Mutations at the interface between a minibinder and PhnB

The binder covers a stretch of β-sheet and its neighbouring loops on the PhnB protein from Chitinophagaceae. The strands present a mix of aromatic, aliphatic and polar side chains, and the loops add a methionine and a phenylalanine among asparagines and charged residues.

Target sequence: MHTVKVIPYFMFEGDCEEALHFYQTALGGEVVVQSRYDNPNMNAPENYKNKVLHARLLIDGVIVLYGSDAFPGKPVHKTSGDISISVVFTGDLEKAKKAYDLLATGGKAGMAFAKQFWGDWHGGLTDRYGMHWNVNFEEPR

Starting binder sequence: SAYEEMLEQMVEILRELAEEGGSPKEISDAFFEEVKDRVEGVDDLSAEELAYLIRQAYVRADN

Structure prediction before any mutation:
Amino acid sequence: MHTVKVIPYFMFEGDCEEALHFYQTALGGEVVVQSRYDNPNMNAPENYKNKVLHARLLIDGVIVLYGSDAFPGKPVHKTSGDISISVVFTGDLEKAKKAYDLLATGGKAGMAFAKQFWGDWHGGLTDRYGMHWNVNFEEPR
Amino acid sequence: SAYEEMLEQMVEILRELAEEGGSPKEISDAFFEEVKDRVEGVDDLSAEELAYLIRQAYVRADN
């Protein structure tokens, strides 16, 4: 059976591990740093050897995003809001409210997280790392 | 290509190590040693090329 997976890959300039733990605090799950710049053949500066070459965030055992720090000296350009990540909570509105507040901390709130005319809760934000999010809460059916 | 062959060998090594189990650090350290021992031409890669191939090996091994 062939499958297709679409997994966002977040690039950072040295703060990937901090960012993934920030997302873990807001969304839950497990951060796994699988590789760093500590292989001598990479000739990374001493202060870059502990930076992330490849990592992932798992929620309920599923990889939901990848992350890494760009090779030293390579700039990372953030989007202007044309791409965002939608996270959907069910069964626990207070978790969704906390996730929105945590993700927006140090960033820029957009549409406030509030109940919408169709019954769900929804809000948007740009986080402190420049990533764009929509947080949704849906009642169980 | 030579890069494609290196990547295929790296992915095989990662999958073997993942089947044996271990912490991410243990797997990463063993991976660096196995690649050094088993993948011809890896020492000729630039640092950036090596980093790219390692990253792609992890992504491919996940899938």

The binder has 63 residues in three helices, and helix 3 makes most of the contacts. Its R55 hydrogen-bonds to target Y37 and S68, its Y58 lies against target Q34, S35 and H54, and its D62 forms a salt bridge with target R56. All structures and effects on binding are computed rather than measured, and may not hold in an experiment. Each variant is built on and compared with the current lead, initially the starting design.

(1) Y58→S and D62→V, both in helix 3, are predicted to diminish binding. No reliable bound model emerges. Serine lacks the ring that rests on target Q34, S35 and H54, and valine can neither pair with target R56 nor hydrogen-bond to target Y66. Either loss could be responsible.

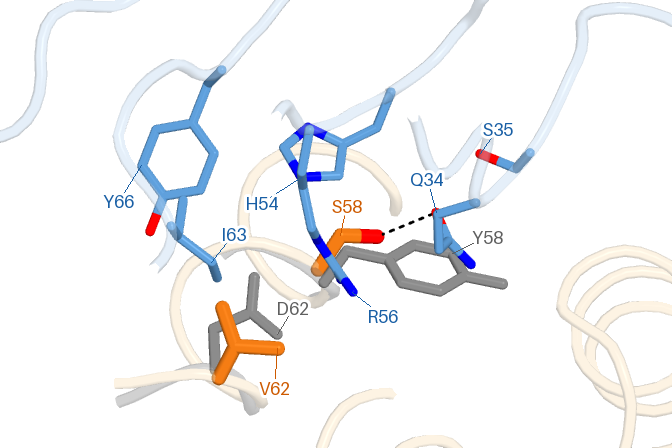
Binder D62→V and Y58→S beside target Q34, H54, R56 and Y66, with old side chains gray, new ones orange and target residues blue. These views use one predicted model apiece and draw its polar contacts as dashes; the discussion ignores those that don't recur across predictions.

(2) With S28→P in helix 2 and Y58→R in helix 3, computed binding goes down sharply. The binder's placement becomes uncertain. S28 only grazes the target, but proline may distort its helix. Arginine replaces the packed ring of Y58 with a flexible, charged chain that probably fits less well against target H54.

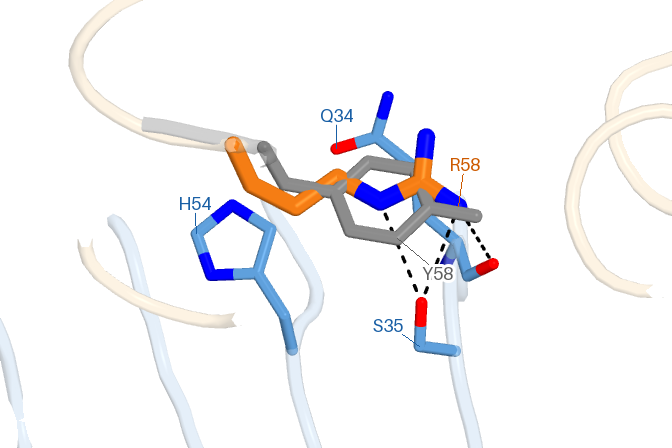
Binder Y58→R near target Q34, S35 and H54.

(3) A47→P and E48→Y, at the start of helix 3, are predicted to boost binding. Proline, which suits the first turn of a helix, keeps alanine's contacts with target M42 and F71 and adds target N43. Tyrosine gives up a salt bridge with target K74 but packs against both that lysine and target F71, suggesting that this loop accepts a broad ring in place of a charge. The two effects cannot be separated, and the variant becomes the current lead.

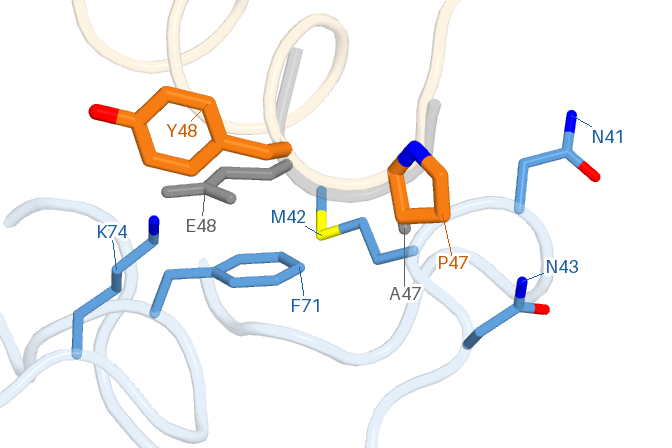
Binder A47→P and E48→Y with target M42, N43, F71 and K74.

(4) The helix 3 mutations P47→V, R55→Q and D62→E are expected to hurt binding. The complex cannot be modelled with confidence. Glutamine is shorter than arginine and may not sustain its hydrogen bonds to target Y37, S68 and the L53 backbone. Glutamate keeps the charge facing target R56 but alters its reach, and valine changes the shape offered to target M42 and F71.

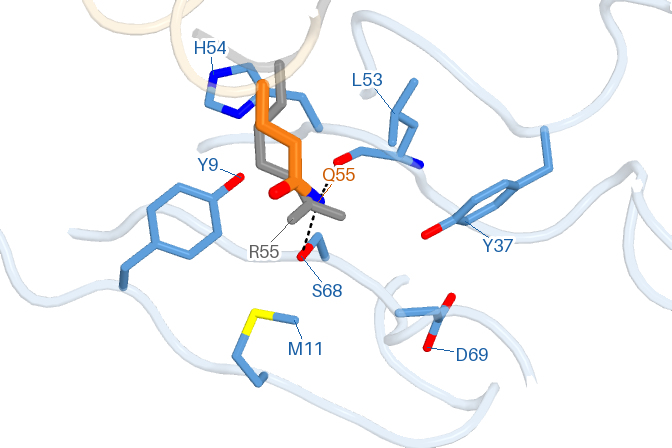
Binder R55→Q among target Y9, Y37, L53, H54 and S68.

(5) Computed binding goes down with P24→N in helix 2 and A61→V in helix 3. Position 24 only skims target V32, V33 and Q34 before and after, and position 61 has no stable contact. Elsewhere, binder L50 gains target M42, while binder F32, A51 and R55 lose target D38, F71 and Y9, respectively. The cost may therefore be indirect.

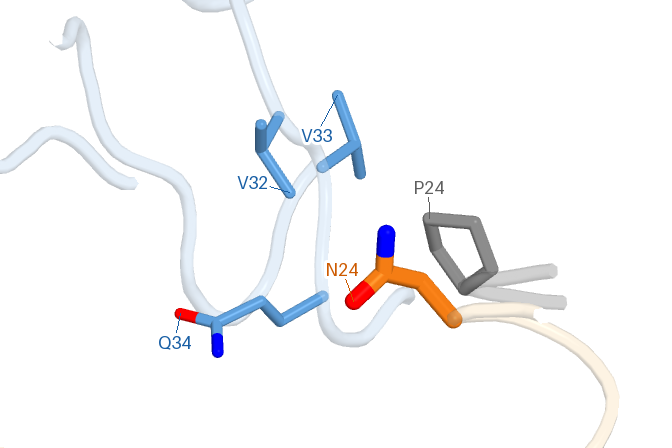
Binder P24→N beside target V32, V33 and Q34.

(6) Pairing P24→N with P47→S is predicted to diminish binding. Asparagine now rests on target Q34. Serine keeps target F71 but trades proline's packing on target M42 and N43 for a hydrogen bond to the M42 backbone. Among other shifts, binder Y48 leaves target F71, so poorer packing on the loops may outweigh new polar contacts along helix 2.

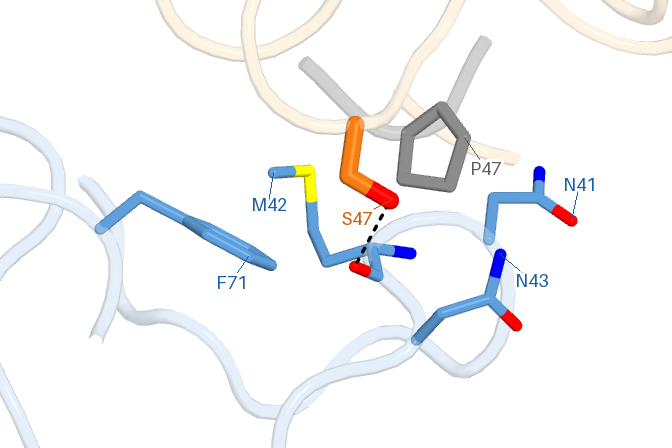
Binder P47→S with target N41, M42, N43 and F71.

(7) V59→N and D62→N, late in helix 3, are expected to hurt binding badly. The model finds no dependable pose. Asparagine resembles aspartate in size but lacks the charge for the salt bridge with target R56. At position 59, it also puts a polar group where valine lightly meets target Y9, H54 and Y66.

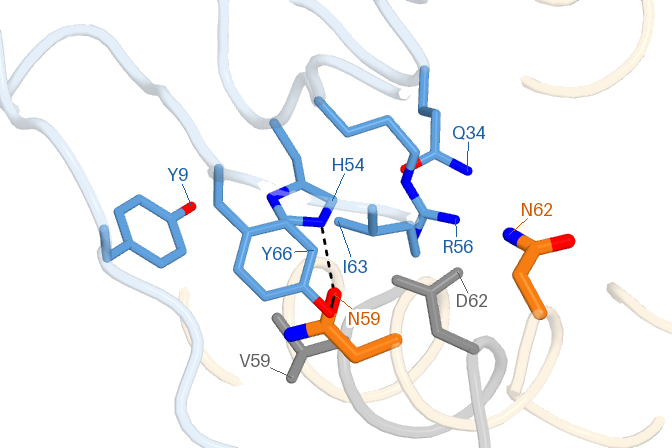
Binder D62→N and V59→N near target Y9, H54, R56 and Y66.

(8) R55→H with V59→M sends computed binding far down. The bound arrangement is unresolved. Histidine, shorter and mostly neutral, is unlikely to reproduce arginine's hydrogen bonds to target Y37 and S68, and the longer methionine may crowd target Y9 and Y66.

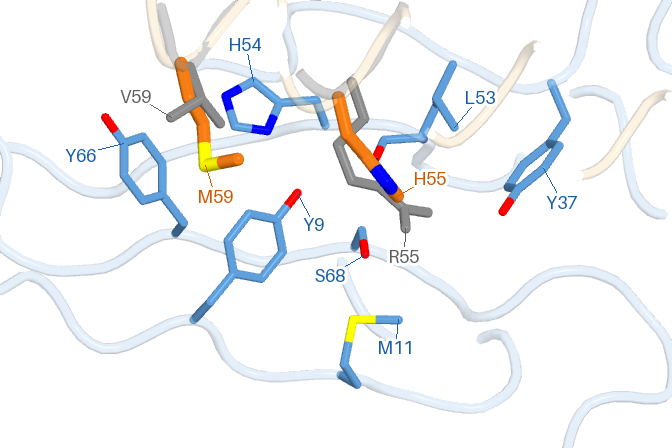
Binder R55→H and V59→M among target Y9, Y37, Y66 and S68.

(9) P47→F and Y58→L are predicted to diminish binding greatly. Without a trustworthy pose, only the old contacts offer clues. Phenylalanine may be too bulky for proline's place by target M42 and F71, while leucine lacks both tyrosine's flat ring and its means of hydrogen-bonding to the target Q34 backbone.

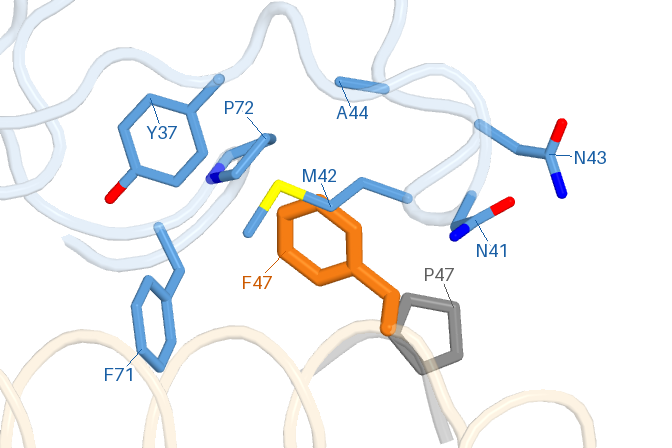
Binder P47→F near target M42, N43, F71 and P72.

(10) With P47→Y and Y58→N, computed binding goes down steeply. Again the binder has no clear placement. As in variant 9, position 47 gains bulk while position 58 loses the ring that covers target Q34, S35 and H54, so the blame cannot be divided.

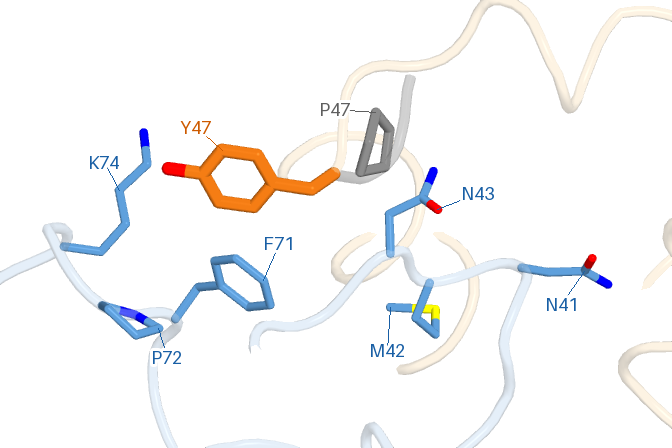
Binder P47→Y near target M42, N43, F71 and K74.

(11) K36→M in helix 2 and Y52→D in helix 3 are predicted to boost binding greatly. Methionine packs against target N41, whereas lysine has no lasting contact, and position 52 has none in either form. Helix 2 appears to settle more closely: its K25 forms a salt bridge with target D38, its S28 hydrogen-bonds to target S35, and its F32 moves from target D38 to M42, a better match for a nonpolar ring. Binder P47 and L50 lose target M42 and N41, respectively. Neither mutation is tested alone, and both enter the current lead.

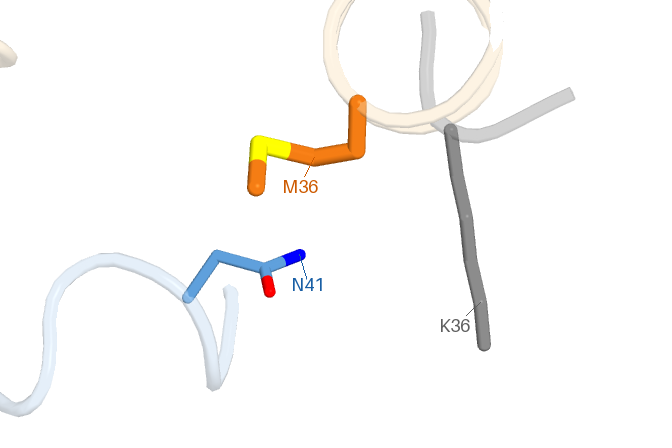
Binder K36→M beside target N41.

(12) E19→A in helix 1 and P24→N leave computed binding about the same. Position 19 makes no stable contact, and the closer packing of N24 on target Q34 brings no evident gain. The current lead is retained.

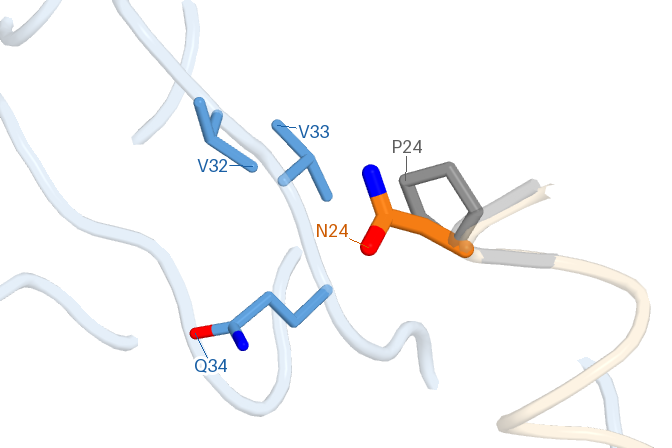
Binder P24→N with target V32, V33 and Q34.

(13) Combining E19→A and P24→N with F31→L in helix 2 is expected to make little difference. Of the mutated residues, only N24 engages the target, at Q34. Binder F32 gains target L53, while binder Y58 loses its hydrogen bond to the target Q34 backbone. These mutations are not kept.

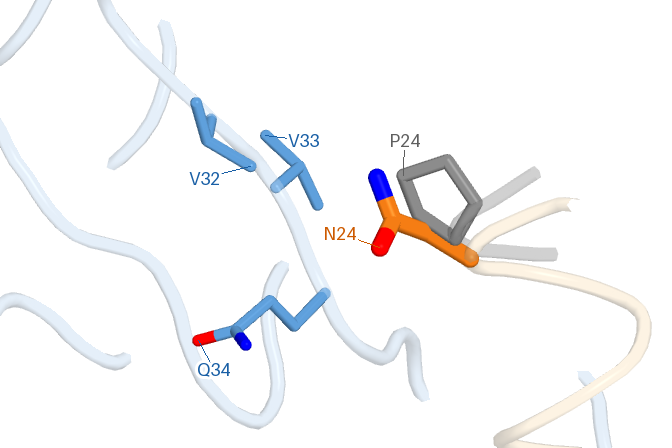
Binder P24→N next to target V32, V33 and Q34.

(14) L7→A and L17→V in helix 1, together with P24→N, are expected to help binding. N24 again packs on target Q34, and binder Y58 again loses its hydrogen bond. Binder F32 gains target N41, and binder R55 gains target M11. Since other variants with P24→N show no gain, the smaller helix 1 side chains may contribute by adjusting the helical bundle, although neither makes a steady target contact. This variant becomes the current lead.

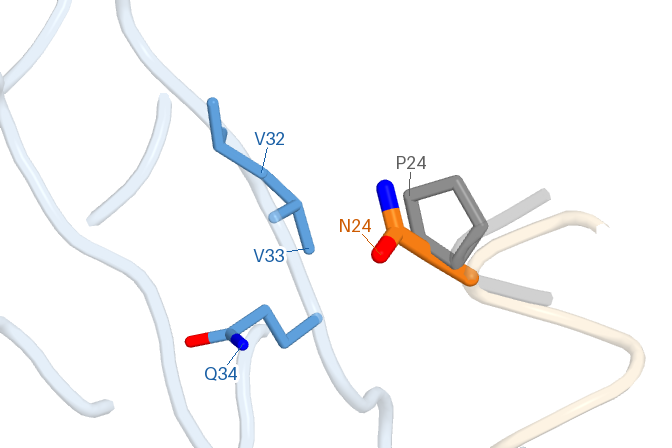
Binder P24→N alongside target V32, V33 and Q34.

(15) Computed binding holds roughly steady with A18→V and E19→A in helix 1 and A61→V in helix 3. None of these positions engages the target before or after. Hydrogen bonds rearrange, with target Y66 passing from binder D62 to binder N63, for example, and the current lead stands.

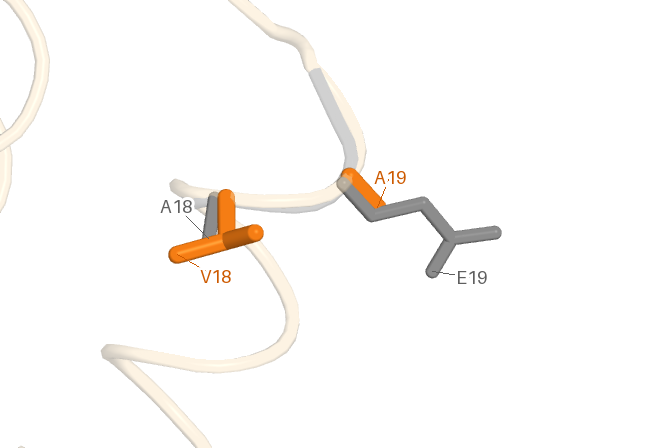
Binder A18→V and E19→A, with no target residue near enough to be drawn.

(16) D29→W in helix 2, with A51→E and D62→A in helix 3, is expected to hurt binding severely. No convincing complex results. Tryptophan removes a negative charge near target D38, but alanine cannot bond to target R56 or Y66, and glutamate brings charge and bulk close to the nonpolar target M42 and L53. Any relief of repulsion is apparently outweighed.

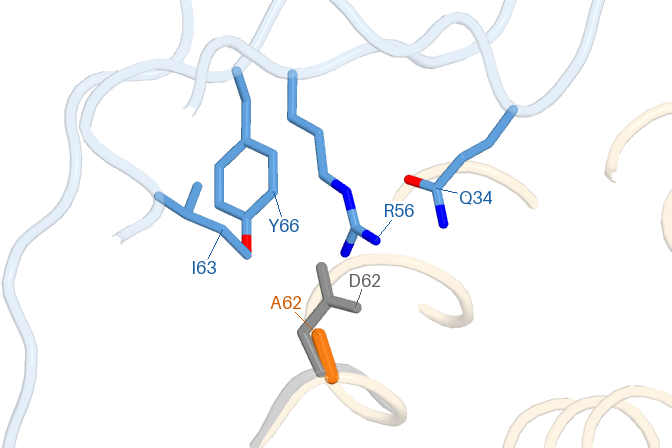
Binder D62→A, laid onto the earlier design's pose, near target Q34, R56, I63 and Y66.

(17) N24→V and Y58→F are predicted to diminish binding. Valine still packs on target Q34, and phenylalanine on target Q34, S35 and H54, though binder F32 loses target N41. The current lead already lacks the hydrogen bond from Y58, so the contacts do not clearly explain the decline.

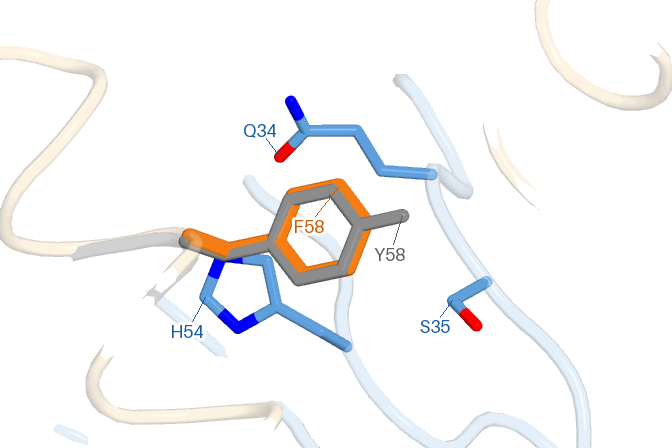
Binder Y58→F against target Q34, S35 and H54.

The best design overall is variant 14, which carries L7→A, L17→V, P24→N, K36→M, A47→P, E48→Y and Y52→D. Its predicted binding is far better than that of the starting design, and its interface is modelled with confidence.

Final binder sequence: SAYEEMAEQMVEILREVAEEGGSNKEISDAFFEEVMDRVEGVDDLSPYELADLIRQAYVRADN

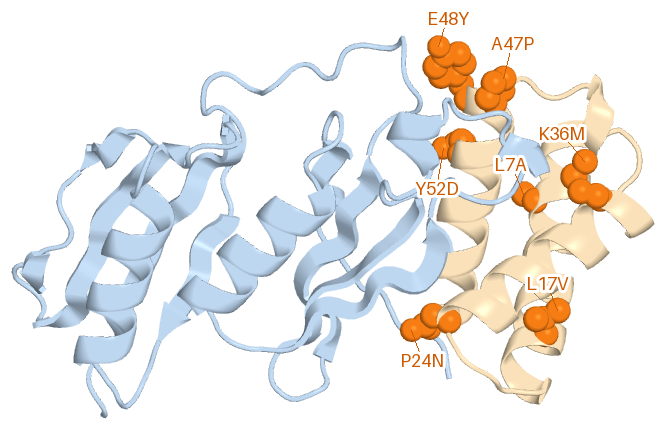
The final complex, with the target pale blue, the binder pale orange and side chains that differ from the start as orange spheres.

The predictions favor an interface carried by helix 3. It has an arginine at 55 to hydrogen-bond with target Y37, S68 and the D69 backbone, a tyrosine at 58 to cover target Q34, S35 and H54, and an aspartate at 62 to engage target R56 and Y66. Every variant that replaces one of these lowers computed binding, even with a similar side chain, although each also carries other mutations.

Against the target loop around F71, the models prefer a compact proline at binder position 47 paired with tyrosine at 48. Helix 2 completes the interface with lysine at 25 facing target D38, serine at 28 facing target S35, and nonpolar side chains at 32 and 36 around target N41. The methionine at 36 is favored together with aspartate at 52, and smaller residues at 7 and 17 together with asparagine at 24. On the evidence of combined mutations, the predictions argue against large rings at 47, proline at 28, glutamate at 51, and asparagine or methionine in place of valine at 59.